# Designing a minibinder for a DUF1499 protein

The target is a DUF1499 domain-containing protein from Alphaproteobacteria.

Target sequence: MHEYSQHFHQQLKLSGRPNMFVVASFAMPEQPRFQQRQSLPASAIAVFENGVALLSGLPGCHILGCDYAQMEWLGSVRTKHLGFVDDLAFAVRKNDLGFADYLLMSRSRIGYWDLGTNRRRITALADELSALYL

Starting binder: NDSYEERKAKLAKKLAEYRAGKVTPKDVLDFLVKEYDAADGDDALDYDDLKSAFAEQGVEDAWEEVLDLMKQA

This is the structural model for those sequences.
Amino acid sequence: MHEYSQHFHQQLKLSGRPNMFVVASFAMPEQPRFQQRQSLPASAIAVFENGVALLSGLPGCHILGCDYAQMEWLGSVRTKHLGFVDDLAFAVRKNDLGFADYLLMSRSRIGYWDLGTNRRRITALADELSALYL
Amino acid sequence: NDSYEERKAKLAKKLAEYRAGKVTPKDVLDFLVKEYDAADGDDALDYDDLKSAFAEQGVEDAWEEVLDLMKQA
């Protein structure tokens, strides 16, 4: 896992409960709610800007923070189910090969199981992001 | 991958086990997470789908307990 700012790291609040999911282009061996994808063959800032555009376009999305220098983004979205808010996190780093490594996370603020909503949202976003670089 | 019909049949069987006193509402919830959390498209469940499945099996009391467990922080 890459180094992130203290604030971003604290806001991830990774658990492993079935109300959250992570997609990343690097291994996270201790996270059971996780899917690994390939690093993207593009500059880190280009991937960050494109991912921010996708995230900001989600219906009901509220931006909580966007740091272009650190390539870290935090936001929220209201869910159809339970009527509660899900938190979203996105960050990009340049890896040793010069490719873009990214992390996408979606997590409900409350409850135990979200009917798979966070998994579907974040895997769909990862699909859209990666499709830009095929 | 199980088809939607296969997963629906498995759910009916799990609810019958509940009716027979063989599993708890927590066991039913764990089964639901295992079988449906990764479902997408037409196979994804919403609250109405789950409520209807429990009602079909005559176990509305299990639905209320499962719903309470789903909402626990």
């Amino acid at each position: 896992m890459h180094e992130y700012s203290q604030h971003f790291h604290q806001q991830l609040k990774l658990s492993g409960r079935p109300n959250m999911f992570v997609v990343a282009s690097f291994a996270m061996p201790e996270q059971p709610r996780f899917q690994q994808r390939q690093s993207l063959p593009a500059s880190a800032i280009a991937v960050f800007e494109n991912g921010v555009a996708l995230l900001s376009g989600l219906p009901g999305c509220h931006i909580l923070g966007c740091d272009y220098a650190q390539m870290e983004w935090l936001g929220s979205v209201r869910t159809k189910h339970l009527g509660f808010v899900d938190d979203l996190a996105f960050a990009v780093r340049k890896n040793d090969l010069g490719f873009a490594d990214y992390l996408l996370m979606s997590r409900s603020r409350i409850g135990y199981w979200d009917l798979g909503t966070n998994r579907r949202r974040i895997t769909a976003l990862a699909d859209e992001l990666s499709a830009l670089y095929l | 991958n199980d088809s939607y019909e296969e997963r629906k049949a498995k759910l009916a069987k799990k609810l019958a086990e509940y009716r027979a006193g063989k599993v708890t509402p927590k066991d039913v919830l764990d089964f639901l997470v295992k079988e449906y959390d990764a479902a997408d498209g037409d196979d994804a469940l919403d609250y109405d789908d789950l409520k209807s499945a429990f009602a079909e099996q005559g176990v509305e009391d299990a639905w209320e307990e499962v719903l309470d467990l789903m909402k626990q922080a």

All structures and outcomes here are computed rather than measured, with changes in predicted binding reflecting how a structure prediction model scores each mutant's interface.

## Helices 3 and 4 and the nearby loops

How does a mutant with A55R, E56K and K71R compare with the starting design?

It is inferior by the score, so the start remains the incumbent. Binder positions 55 and 56, in helix 3, make no lasting target contact before or after. In helix 4, R71 only grazes the target, as lysine did, and binder A38 loses its packing on target R119. The added positive charge finds no partner.

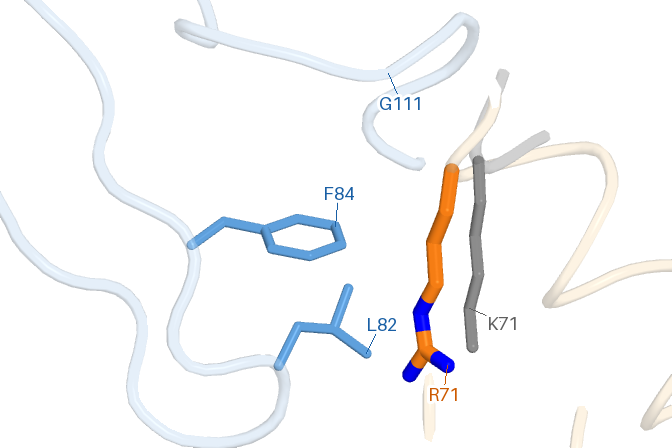
K71R near target L82, F84 and G111, with the old side chain gray, the new one orange and target residues blue. Only one of the repeated predictions is pictured each time, with dashes for its possible hydrogen bonds; some don't hold up in repeat predictions, and the text doesn't count them.

What if K71R comes with D30Y and D46N?

The score again favors the incumbent. Y30, in helix 2, packs on target Y112, which aspartate only brushed, but loop residue 46 loses its faint contacts and R71 stays marginal. Binder D37 also loses its hydrogen bond to target W113, which may outweigh the new packing.

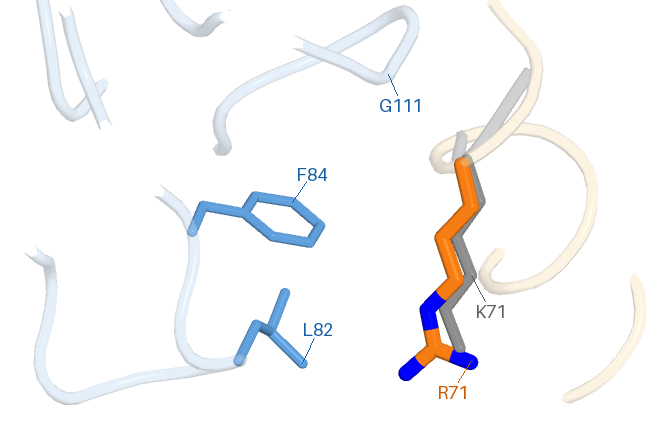
K71R beside target L82, F84 and G111.

## Helix 2 and its partners in the binder

Where do D30S, Y36H and D37E, all in helix 2, leave the design?

They leave it inferior by the score. H36 keeps tyrosine's packing on target W113 and reaches L115 and G116, while S30 loses touch with Y112. D37 had salt bridges to target R33 and R119 and a hydrogen bond to W113. The longer E37 keeps only the R33 bridge, with a backbone bond to R119, so the acid's placement may matter.

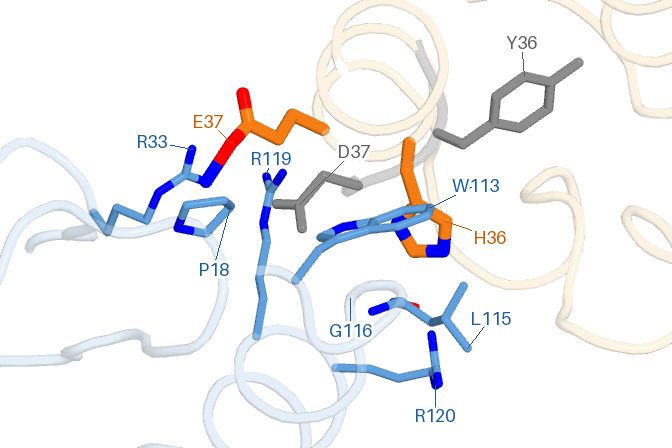
D37E and Y36H among target P18, R33, W113, L115, G116, R119 and R120.

What comes of pairing D37S with K71M?

This mutant is far inferior by the score. The model cannot place it confidently, so there are no new contacts to read. Removing the acid that bridged two target arginines is a plausible cause.

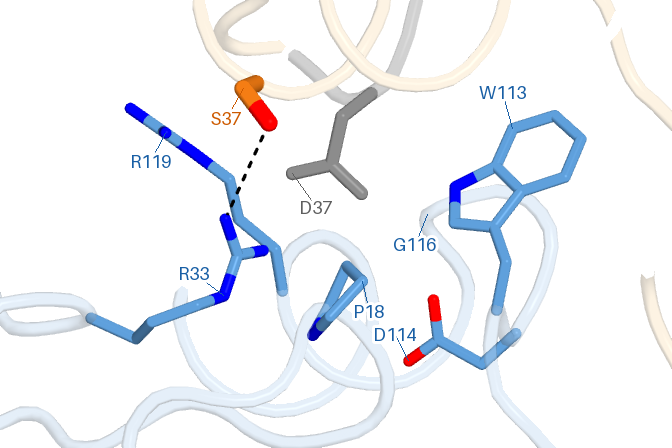
D37S with target P18, R33, W113, D114, G116 and R119.

How does K71M fare alongside Y36E and M70A?

The trio is superior by the score and becomes the incumbent. Where tyrosine only packed on target W113, E36 hydrogen-bonds to it, taking over from D37, and forms a salt bridge with target R33. In helix 4, A70 keeps methionine's backbone bonds to target Y112 and W113 but gives up L115, which binder W63 and L67 now cover. M71 packs on target L82 and F84, greasy partners that suit it better than lysine. No single edit can be credited.

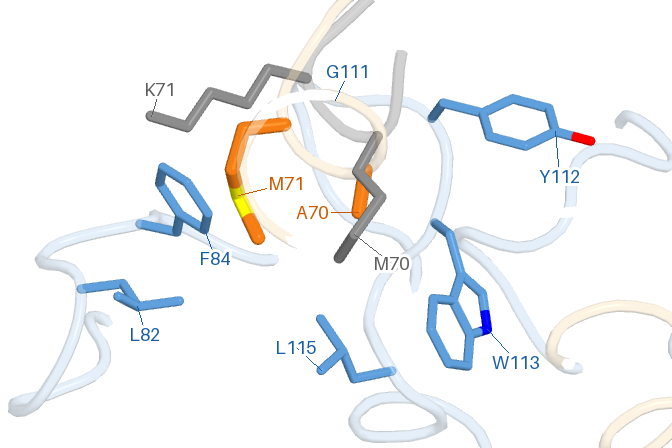
M70A and K71M against target L82, F84, G111, Y112, W113 and L115.

What does D37S do on this background, together with A16D?

The score rates the pair superior, and both edits carry forward. Position 16, in helix 1, has no stable target contact either way. S37 replaces a salt bridge to target R33 with a hydrogen bond and adds a backbone bond to R119. Unlike in the earlier D37S mutant, E36 now supplies an acid, probably making a second one dispensable.

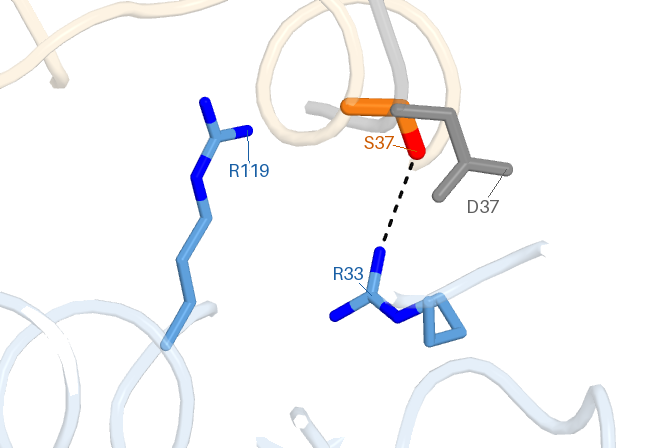
D37S beside target R33 and R119.

## Around target Y112, W113 and F84

What happens with V33I and A73F?

By the score, the result is inferior. I33, in helix 2, keeps valine's packing on target P18 and W113 and adds Y112. At the binder's tail, F73 packs on target I110 where alanine skimmed R17 and G111. These contacts do not explain the decline.

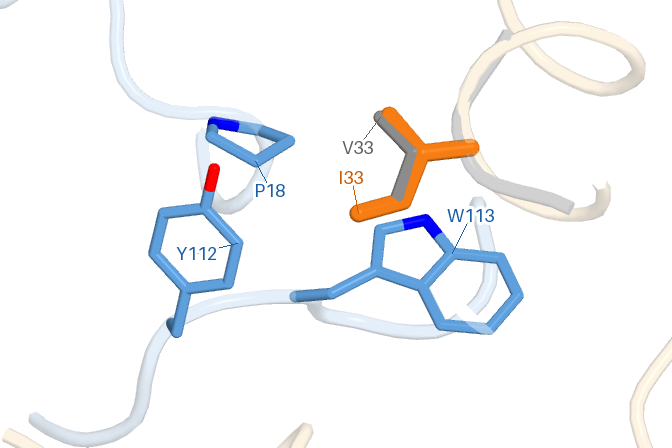
V33I against target P18, Y112 and W113.

How do V33F and A70L compare with the incumbent?

They are far inferior by the score. F33 retains valine's partners, and L70 reaches target L115 but loses the backbone bond to W113. Binder E36 loses its bonds to target R33 and W113, and binder L29 leaves Y112. The added bulk seems to displace the binder.

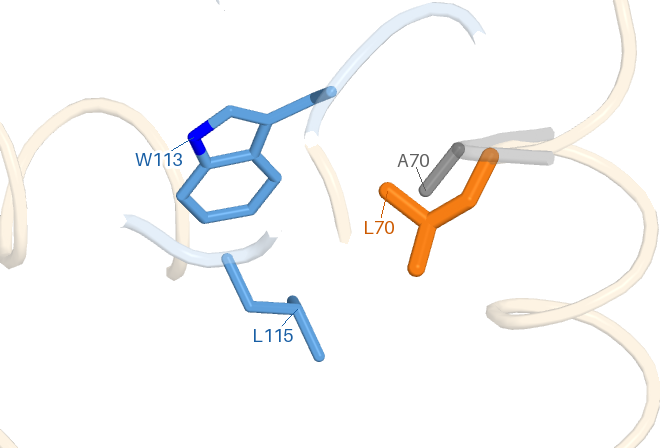
A70L beside target W113 and L115.

What is the effect of L50N with M71L?

The mutant scores as inferior. In helix 3, N50 loses leucine's light touch on target W113 and L115. L71 holds target F84 but not L82. Either a polar residue at 50 or a shorter reach at 71 could thin the hydrophobic contact.

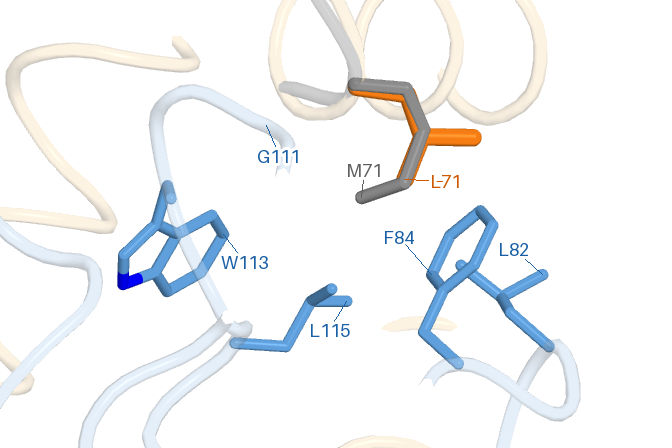
M71L with target L82, F84, G111, W113 and L115.

## The loop after helix 2

What does G41V do alone?

It is far superior by the score, giving a new incumbent. Glycine made no lasting contact, whereas V41 packs on target R120. An arginine's long hydrocarbon stem offers a surface for a nonpolar side chain, and valine may also steady the loop.

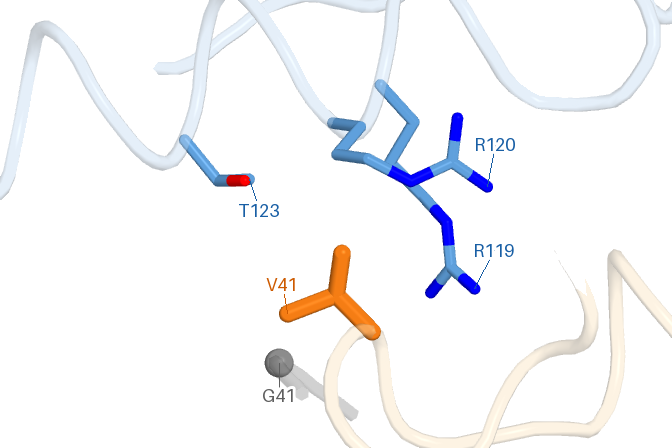
G41V near target R119, R120 and T123.

How does the design respond to E36S and D40Y?

Its score is far inferior. S36 still packs on target W113 but lacks glutamate's hydrogen bond to it and the salt bridges to R33 and R119. Y40, like the aspartate it replaces, hardly meets R119. With serines at both 36 and 37, the missing acid is the likely cause.

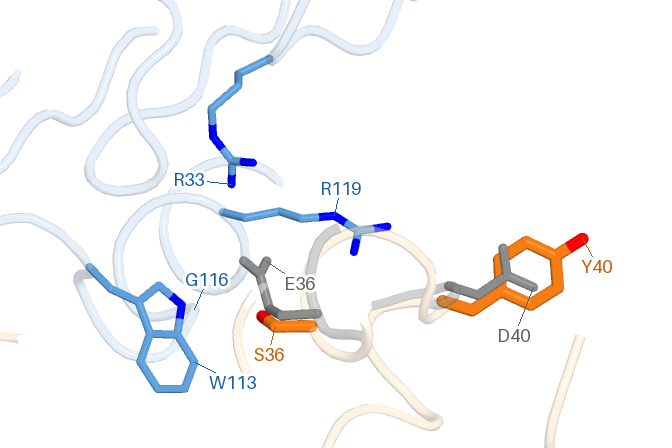
E36S and D40Y with target R33, W113, G116 and R119.

## Positions along the target's 111–116 loop and its flanks

Where does A70Q rank?

This single edit is far inferior by the score. Q70 keeps the backbone bond to target Y112 but loses both the bond to W113 and the packing on it. Binder L29, E36 and L67 lose contacts too. Methionine kept both backbone bonds here, so length alone is not the issue; a polar amide probably fits poorly against the tryptophan.

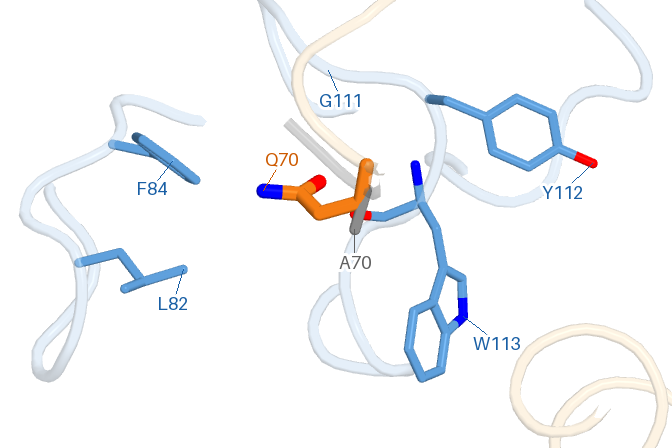
A70Q among target L82, F84, G111, Y112 and W113.

What follows from A39Q, D46Y and Y47K?

The combination ranks as inferior by the score. Loop residue 39 trades a backbone bond to target R119 for a hydrogen bond to the target's F34 backbone, and position 46 remains peripheral. In helix 3, K47 abandons tyrosine's packing on target H81 and L115 for R120, which binder V41 no longer touches. New salt bridges from binder D43 to target R119 and R120 apparently do not compensate.

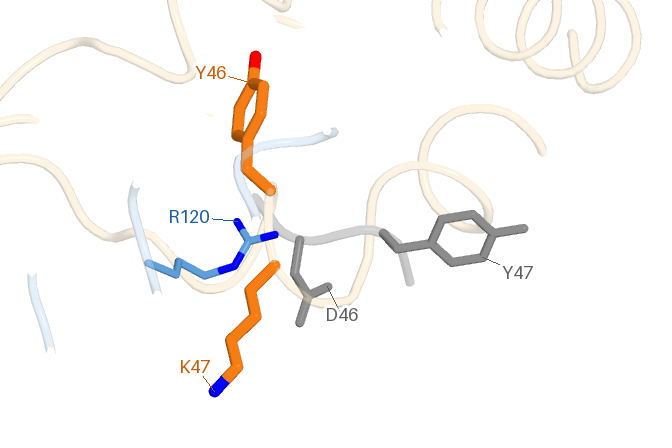
Y47K and D46Y near target R120, with the old binder laid onto the new pose.

How does A73V compare?

The score is about level, and the incumbent stays. Valine, like alanine, only skims target R17 and G111, so this tail position seems to contribute little.

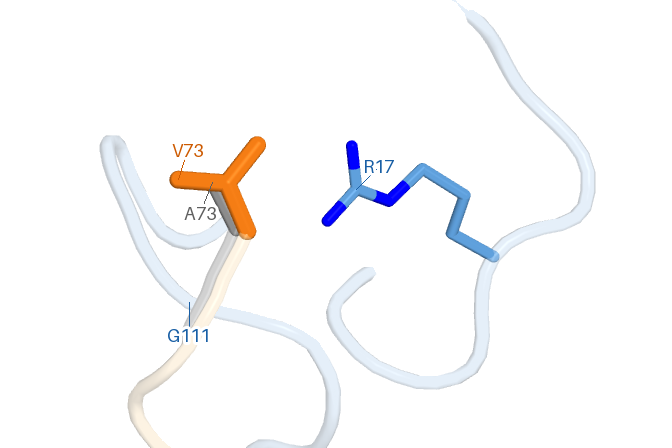
A73V near target R17 and G111.

What about V33W alone?

The score marks it far inferior. W33 packs on target W113 but loses P18, while binder L29 leaves Y112 and E36 loses its hydrogen bond to W113. As the phenylalanine mutant also suggests, a ring appears too bulky here.

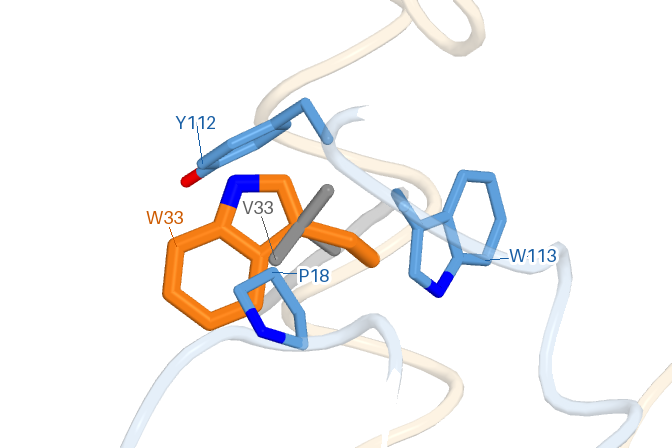
V33W with target P18, Y112 and W113.

How do V41S and Y47A fare?

Together they are inferior by the score. S41 hydrogen-bonds to target T123 instead of packing on R120, and A47 keeps target L115 but not H81. Both shed packing, so either could be responsible.

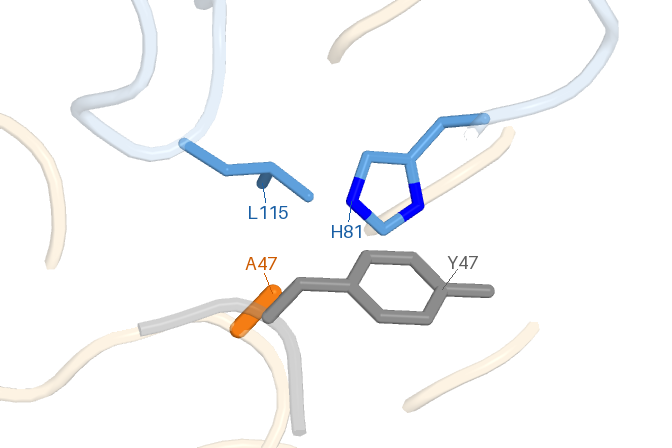
Y47A beside target H81 and L115.

## What the target wants

The best design, far superior to the start by the score, carries A16D, Y36E, D37S, G41V, M70A and K71M.

Final binder: NDSYEERKAKLAKKLDEYRAGKVTPKDVLDFLVKEESAADVDDALDYDDLKSAFAEQGVEDAWEEVLDLAMQA

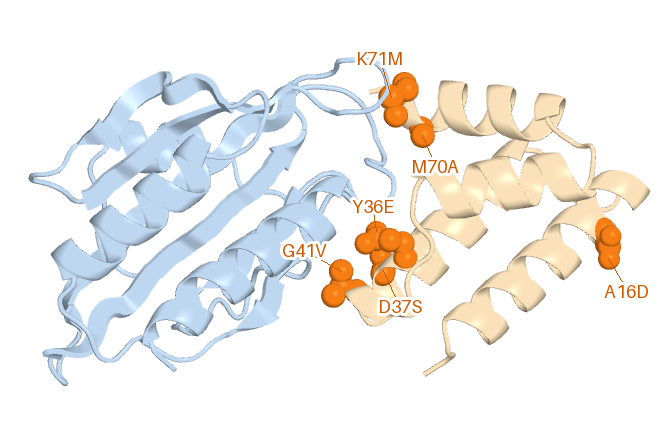
The final complex, with the target pale blue, the binder pale orange and side chains that differ from the start as orange spheres.

The predictions favor a close hydrophobic fit around target W113, supplied by binder L29, L32, V33, L50 and A70, with backbone bonds from 70 and 72 to the target's loop. They favor one well-placed acid, E36, bridging target R33 and R119, with serine beside it at 37. At the edges, they favor valine at 41 against target R120, tyrosine at 47 on H81 and L115, binder W63 and L67 on L115, and methionine at 71 on F84.

The changes to avoid, by the same predictions, are rings at 33, glutamine and possibly leucine at 70, loss of the acid from both 36 and 37, and trading the packing at 41 and 47 for polar contacts.